The target is a SufE family protein from a Flavobacteriales bacterium.

Target sequence: MTANKTIAQAQQEVVDEFALFSDWQDRYEHLIELGKDLPLIAPEKKTEENIVRGCQSRVWLNAEQKNGLVHFTADSDAMITKGLIALLVRVLNDRTPQEILETPLTFIDTIGLREHLSPNRSNGLSAMMDQMKRYALAYSGGGGGPPPPRPPPPPPAPPPPPPPQS

Starting minibinder sequence: NKHFSKKEVRDIIRDFLDEYFNIIDALIAKKPEDWAGELEKLRALIRRLENVIRENRARFTPKDLALLEKALRMFKEALREFQ

Modelled complex:
Amino acid sequence: MTANKTIAQAQQEVVDEFALFSDWQDRYEHLIELGKDLPLIAPEKKTEENIVRGCQSRVWLNAEQKNGLVHFTADSDAMITKGLIALLVRVLNDRTPQEILETPLTFIDTIGLREHLSPNRSNGLSAMMDQMKRYALAYSGGGGGPPPPRPPPPPPAPPPPPPPQS
Amino acid sequence: NKHFSKKEVRDIIRDFLDEYFNIIDALIAKKPEDWAGELEKLRALIRRLENVIRENRARFTPKDLALLEKALRMFKEALREFQ
Repeated sequence: MTANKTIAQAQQEVVDEFALFSDWQDRYEHLIELGKDLPLIAPEKKTEENIVRGCQSRVWLNAEQKNGLVHFTADSDAMITKGLIALLVRVLNDRTPQEILETPLTFIDTIGLREHLSPNRSNGLSAMMDQMKRYALAYSGGGGGPPPPRPPPPPPAPPPPPPPQS
Repeated sequence: NKHFSKKEVRDIIRDFLDEYFNIIDALIAKKPEDWAGELEKLRALIRRLENVIRENRARFTPKDLALLEKALRMFKEALREFQ
């Protein structure tokens, strides 16, 4: 086992990193850079069954349980969404199912992430979080059983307001 | 006389950045011979941000204006890189 950092500590690291940037344009660029470090899902696992429902951009998410820890891999065809799942994976990867289920992801509110995402991206973030918790729930019986059935997709997000016109 | 609120400026920048990254994702997904439509969307986005800045300059604080101009520079750099 190489996990020597709690979910709470991993969240605080993210808070500290994002605090280094003076505006959200720089934070978006950091988010995109984090996407480059994402543990990539194997190409053969980029299947319809592994698509996260409720994201407008395409997100694949896979989980395995190894030595009692949940290991996530993922990918996305949109750079901001790829950064979002990379951020979630960084905090939640290689944790016990119980740790994942019990620990609130307060860093999201602390860095103001939802306020700076369009409604579609914010809904996608919630869908990705929910799916990771469903994997953790499936593994919380200690057996590595099959993942739970996927939920129905959420309703479509309302369209964003148009940008200001000249 | 009245400046945009902090929330209003945040929403303006957020909406421009959202559209920008959608355009960049589409450019990266396409071969260069298929970029023309997305590049025209990027040029239109640049013009719209220039118009917002020009028509509302007195309503932005200097700090908020610097944020909008930073976004504008980012969009123009991308246009140069994809042409």

All structures and binding outcomes here are computed predictions, not measurements.

Problem: Say we engineer L17F into the binder's first helix, where L17 rests against target Q25 and Y28. Is the prediction a gain, a loss, or no real change in binding?

Solution: A predicted gain, and this mutant becomes the current lead. F17 touches the same two residues, probably covering them more fully with its broad ring. Elsewhere, the backbone of binder D18 gains a hydrogen bond to target R121, while binder N51 loses contact with target S166.

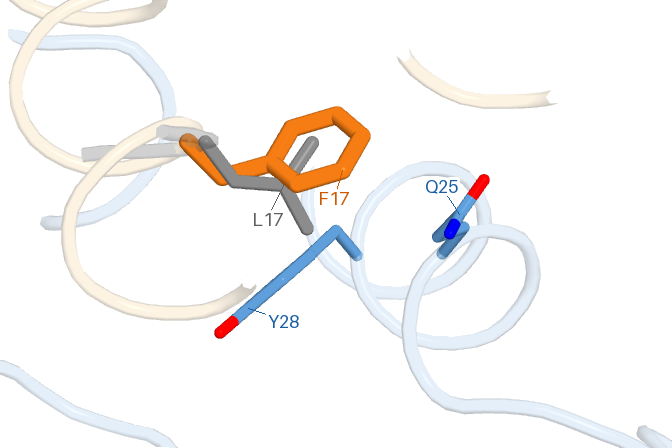
L17F beside target Q25 and Y28, with the old side chain in gray, the new one in orange and target residues in blue. Each close-up shows one of several predicted models, with close polar atoms joined by dashes; the text follows the consensus of the predictions, so the two can differ.

Problem: Binder D25, in the first helix, lies against target A78 and M79 and hydrogen-bonds to the M79 backbone. Would the D25L mutant bind more weakly or more strongly than the current lead?

Solution: Much more weakly, by prediction. No reliable complex emerges. Leucine's side chain cannot form hydrogen bonds, so it probably leaves the target backbone without a partner.

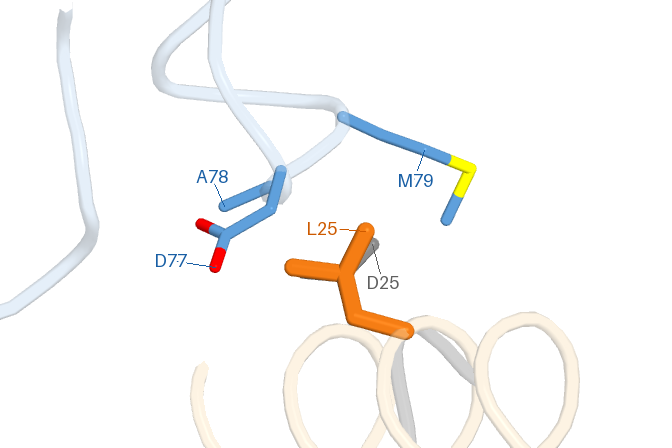
D25L overlaid on the earlier design's pose, near target D77, A78 and M79.

Problem: Binder L67, in the third helix, touches D23 in a target loop. What is the expected effect of L67F on binding?

Solution: It is expected to diminish binding sharply. The mutant cannot be placed on the target with confidence. The rigid ring may be too bulky here, though the single original contact does little to explain so large an effect.

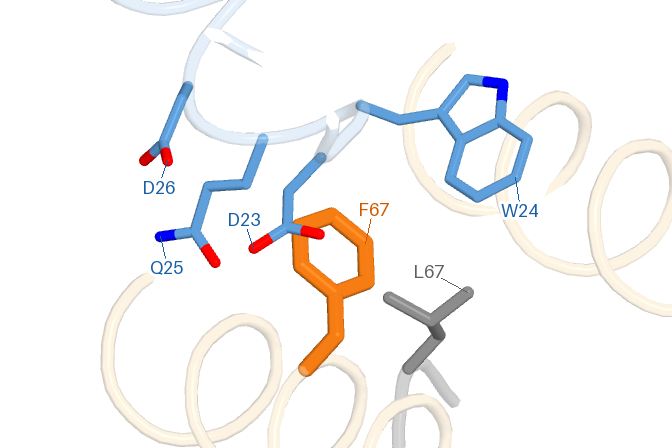
L67F near target D23, W24, Q25 and D26.

Problem: Suppose we introduce F21Y in the first helix, where binder F21 nestles among target Y28, I32, M79 and I80. Gain, loss, or no real change?

Solution: A large predicted loss, with no dependable binding arrangement. Tyrosine adds only a hydroxyl, but this patch is largely hydrophobic. The extra group probably crowds it or is buried without a hydrogen-bond partner.

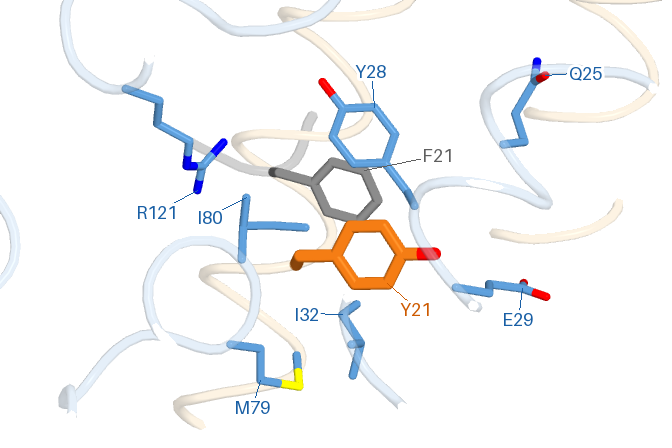
F21Y with target residues including Y28, I32, M79 and I80.

Problem: Binder R10, in the first helix, leans on target E115 and H116 and forms a salt bridge with E115. Would R10M bind more weakly or more strongly than the current lead?

Solution: Far more weakly, the prediction suggests, and the binder's placement becomes uncertain. Methionine is long and flexible like arginine, but it lacks the charged, hydrogen-bonding tip that likely suits the acidic E115.

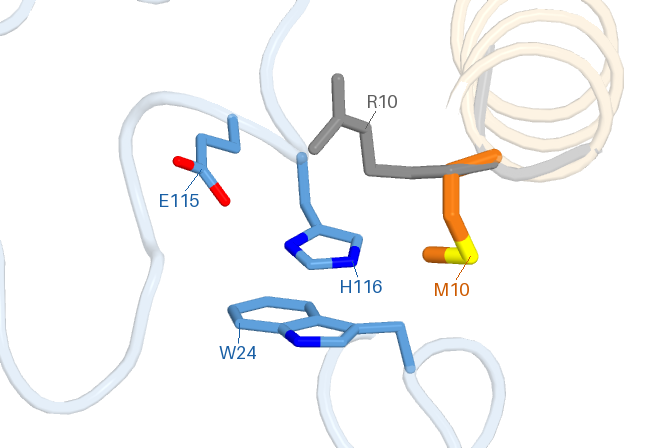
R10M overlaid on the earlier design's pose, beside target W24, E115 and H116.

Problem: One helical turn along, binder R14 sits against target H116 and L117. How is R14P expected to affect binding?

Solution: Binding is expected to fall steeply, and no convincing complex forms. Proline cannot reach as far as arginine and has no backbone NH to sustain a helix. It may both remove contacts and distort the main binding helix.

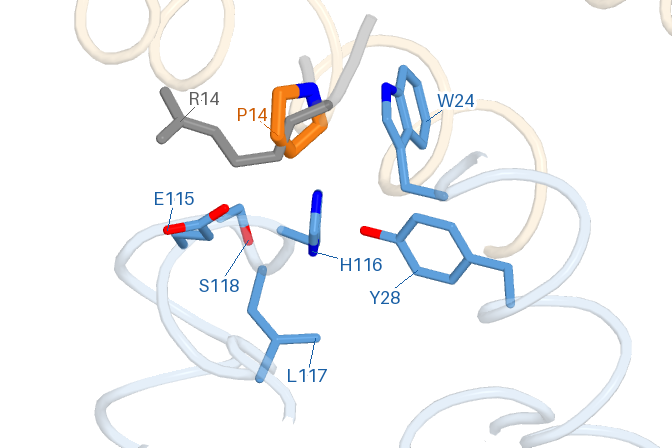
R14P with target residues including E115, H116, L117 and S118.

Problem: Say we make D25N, at the binder aspartate that touches target A78 and M79 and hydrogen-bonds to the M79 backbone. Does predicted binding rise, fall, or hold steady?

Solution: It falls a long way, leaving no trustworthy pose. Asparagine is nearly the same size and can still hydrogen-bond, yet it fares poorly, as leucine does. This suggests a need for the carboxylate itself, whose charge makes it a strong hydrogen-bond acceptor.

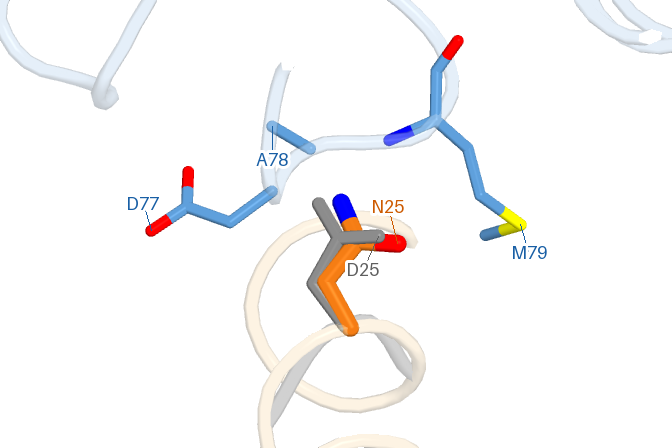
D25N overlaid on the earlier design's pose, near target D77, A78 and M79.

Problem: Binder F17 lies across target Q25 and Y28. Would the F17V mutant be a weaker or a stronger binder than the current lead?

Solution: Weaker, according to the prediction. V17 still touches Y28 but no longer Q25, and the hydrogen bond from the binder D18 backbone to target R121 disappears. Binder I28 picks up a contact with target M79. Valine is probably too short to span both of phenylalanine's partners.

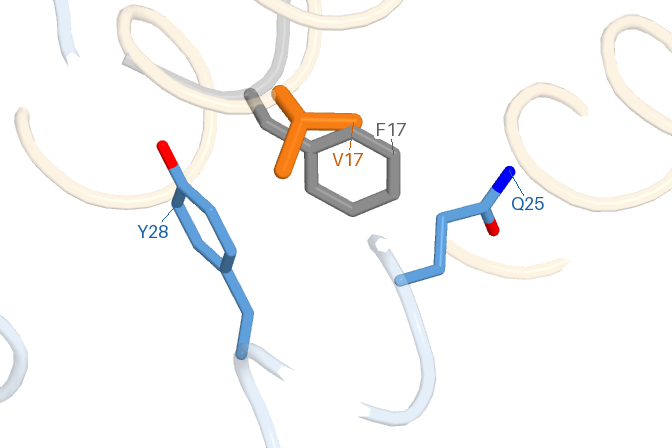
F17V beside target Q25 and Y28.

Problem: Binder K70, in the third helix, forms salt bridges with target D23 and D26 and rests on Q25. What should K70L do to binding?

Solution: It is expected to diminish binding greatly, with no credible docked structure. Leucine puts a nonpolar group beside two carboxylates, and the loss of both salt bridges is the likely cause.

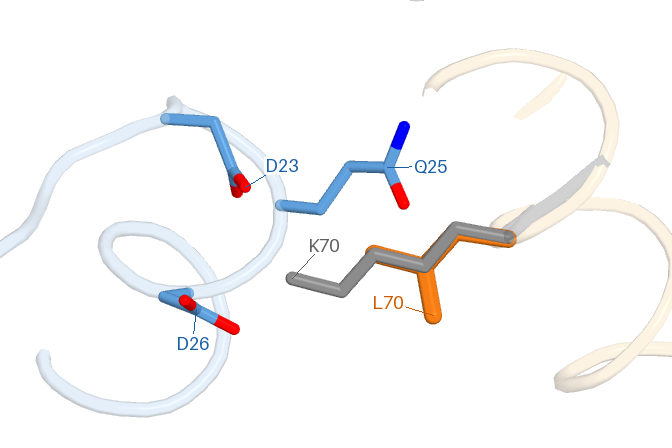
K70L overlaid on the earlier design's pose, facing target D23, Q25 and D26.

Problem: Suppose we engineer R14E, replacing the binder arginine that contacts target H116 and L117. Gain, loss, or no real change?

Solution: A large computed loss, and the mutant finds no well-defined position. Glutamate suits a helix, so backbone distortion is unlikely to be the whole story at this site. Both it and proline lack arginine's reach and positive charge, and glutamate may also be repelled by nearby target E115.

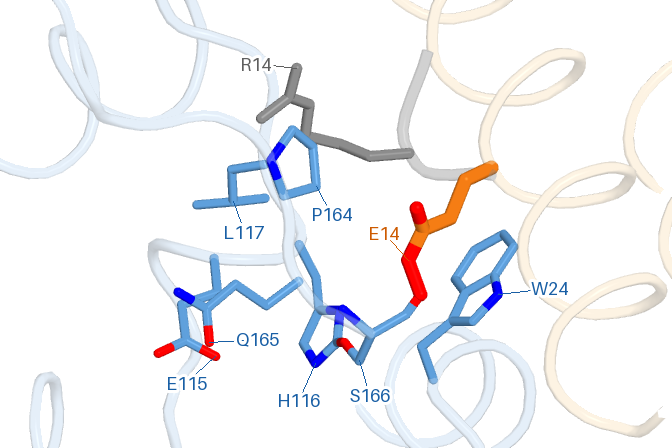
R14E with target residues including W24, E115, H116 and L117.

Problem: Binder K70 pairs with target D23 and D26 while touching Q25. Would K70F bind more weakly or more strongly than the current lead?

Solution: Much more weakly, the prediction says, again without a reliable complex. An aromatic ring does not rescue what leucine loses, which supports the idea that this acidic patch needs a positive charge.

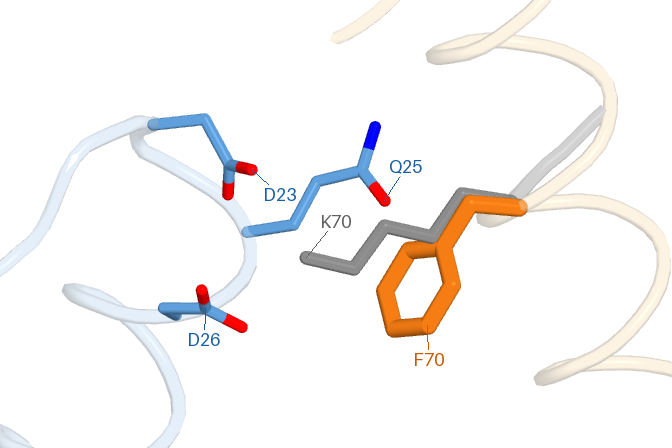
K70F overlaid on the earlier design's pose, facing target D23, Q25 and D26.

Problem: In the current lead, binder M74 extends from the third helix to touch target E29. What is the expected effect of M74A?

Solution: It is expected to enhance binding, and the mutant becomes the current lead, carrying L17F and M74A. A74 only grazes target Q25, so new contacts do not explain the gain. Removing a long nonpolar side chain from beside a glutamate may let the helix settle more comfortably.

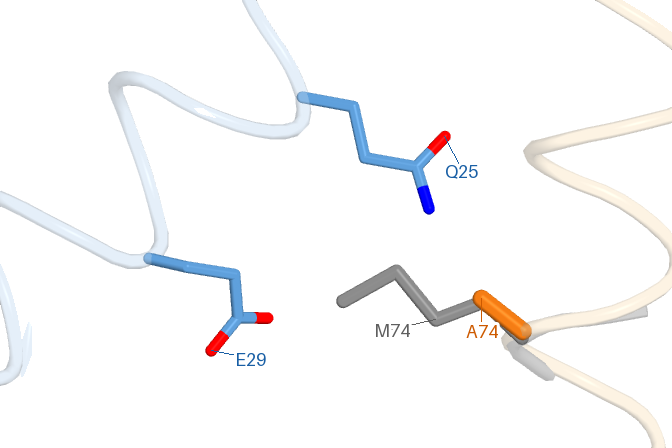
M74A near target Q25 and E29.

Problem: Say we put R10H into the binder, at the arginine that touches target E115 and H116 and forms a salt bridge with E115. Is a gain, a loss, or no real change predicted?

Solution: A large predicted loss. H10 still touches both residues and hydrogen-bonds to the E115 backbone, but the salt bridge is gone. Binder K70 gains packing against target D23, while the binder D18 backbone loses its hydrogen bond to target R121. Histidine is mostly neutral, so this result and R10M both point to a need for arginine's charge or reach.

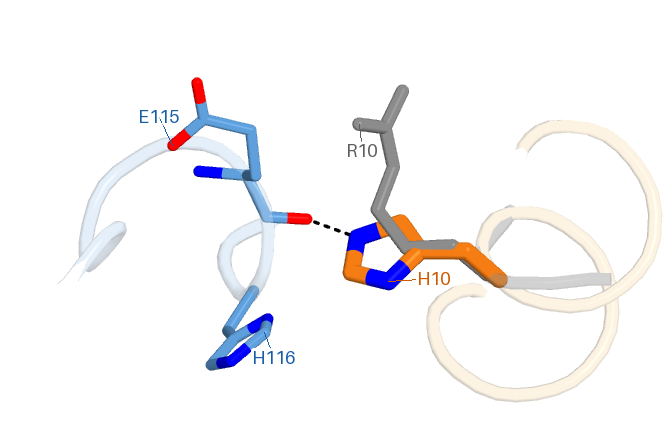
R10H beside target E115 and H116.

Problem: Consider F17S, at the binder ring that covers target Q25 and Y28. Would this mutant bind more weakly or more strongly than the current lead?

Solution: Far more weakly, by prediction. Like valine, S17 keeps Y28 but loses Q25, and the binder D18 backbone again loses its bond to target R121. Binder R14 adds a contact with target S118. Being small and polar, serine probably covers little of the surface that leucine and, better still, phenylalanine can bury.

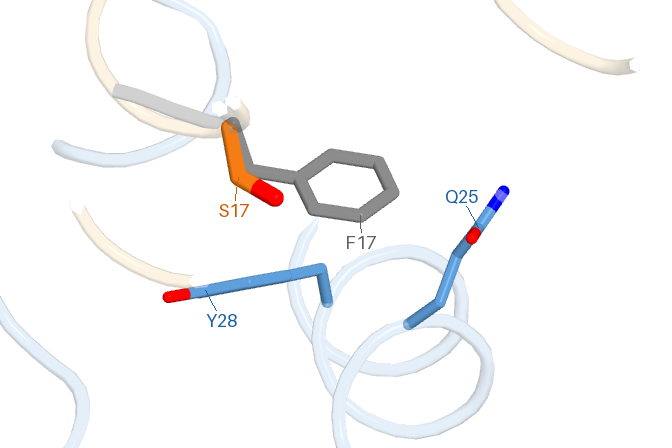
F17S beside target Q25 and Y28.

Problem: Binder I13, in the first helix, makes no consistent contact with the target. How is I13H expected to affect binding?

Solution: It is expected to enhance binding greatly, and the mutant becomes the current lead. H13 rests against target W24 and Q25, and binder R14 gains a hydrogen bond to the backbone of target E115. A flat, polar ring plausibly suits both the tryptophan and the glutamine, widening the interface beside binder F17.

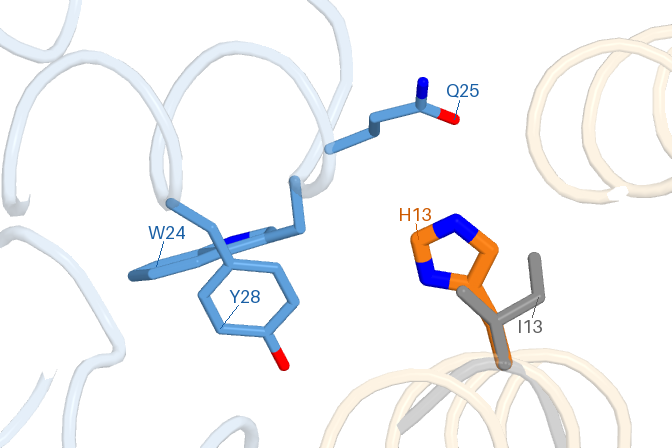
I13H with the old binder overlaid on the new pose, near target W24, Q25 and Y28.

The best design overall combines L17F, M74A and I13H. It has a confidently modelled interface and is predicted to bind far better than the starting design.

Final sequence: NKHFSKKEVRDIHRDFFDEYFNIIDALIAKKPEDWAGELEKLRALIRRLENVIRENRARFTPKDLALLEKALRAFKEALREFQ

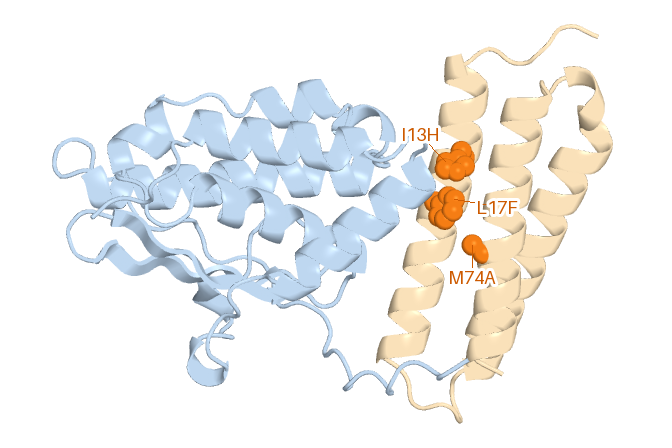
The whole final complex, with the target in pale blue, the binder in pale orange and side chains that differ from the start as orange spheres.

For this target, the predictions favor a row of rings along the binder's first helix: histidine at 13 against target W24 and Q25, phenylalanine at 17 across Q25 and Y28, and phenylalanine at 21 against Y28, I32 and I80. They disfavor small side chains at 17 and an added hydroxyl at 21.

Around these rings, the predictions favor keeping the charged residues. Binder D25 meets the backbone of target M79, and K70 pairs with target D23 and D26. Binder R10 and R14 lie along target E115 to L117, although R10 shows no salt bridge in the final model. Every substitution tried at these four positions sharply lowers predicted binding, even aspartate to asparagine. Binder D18 and N22 also engage target R121, but neither is tested.

On the third helix, the predictions favor modest bulk beside K70, with leucine preferred to phenylalanine at 67 and alanine to methionine at 74.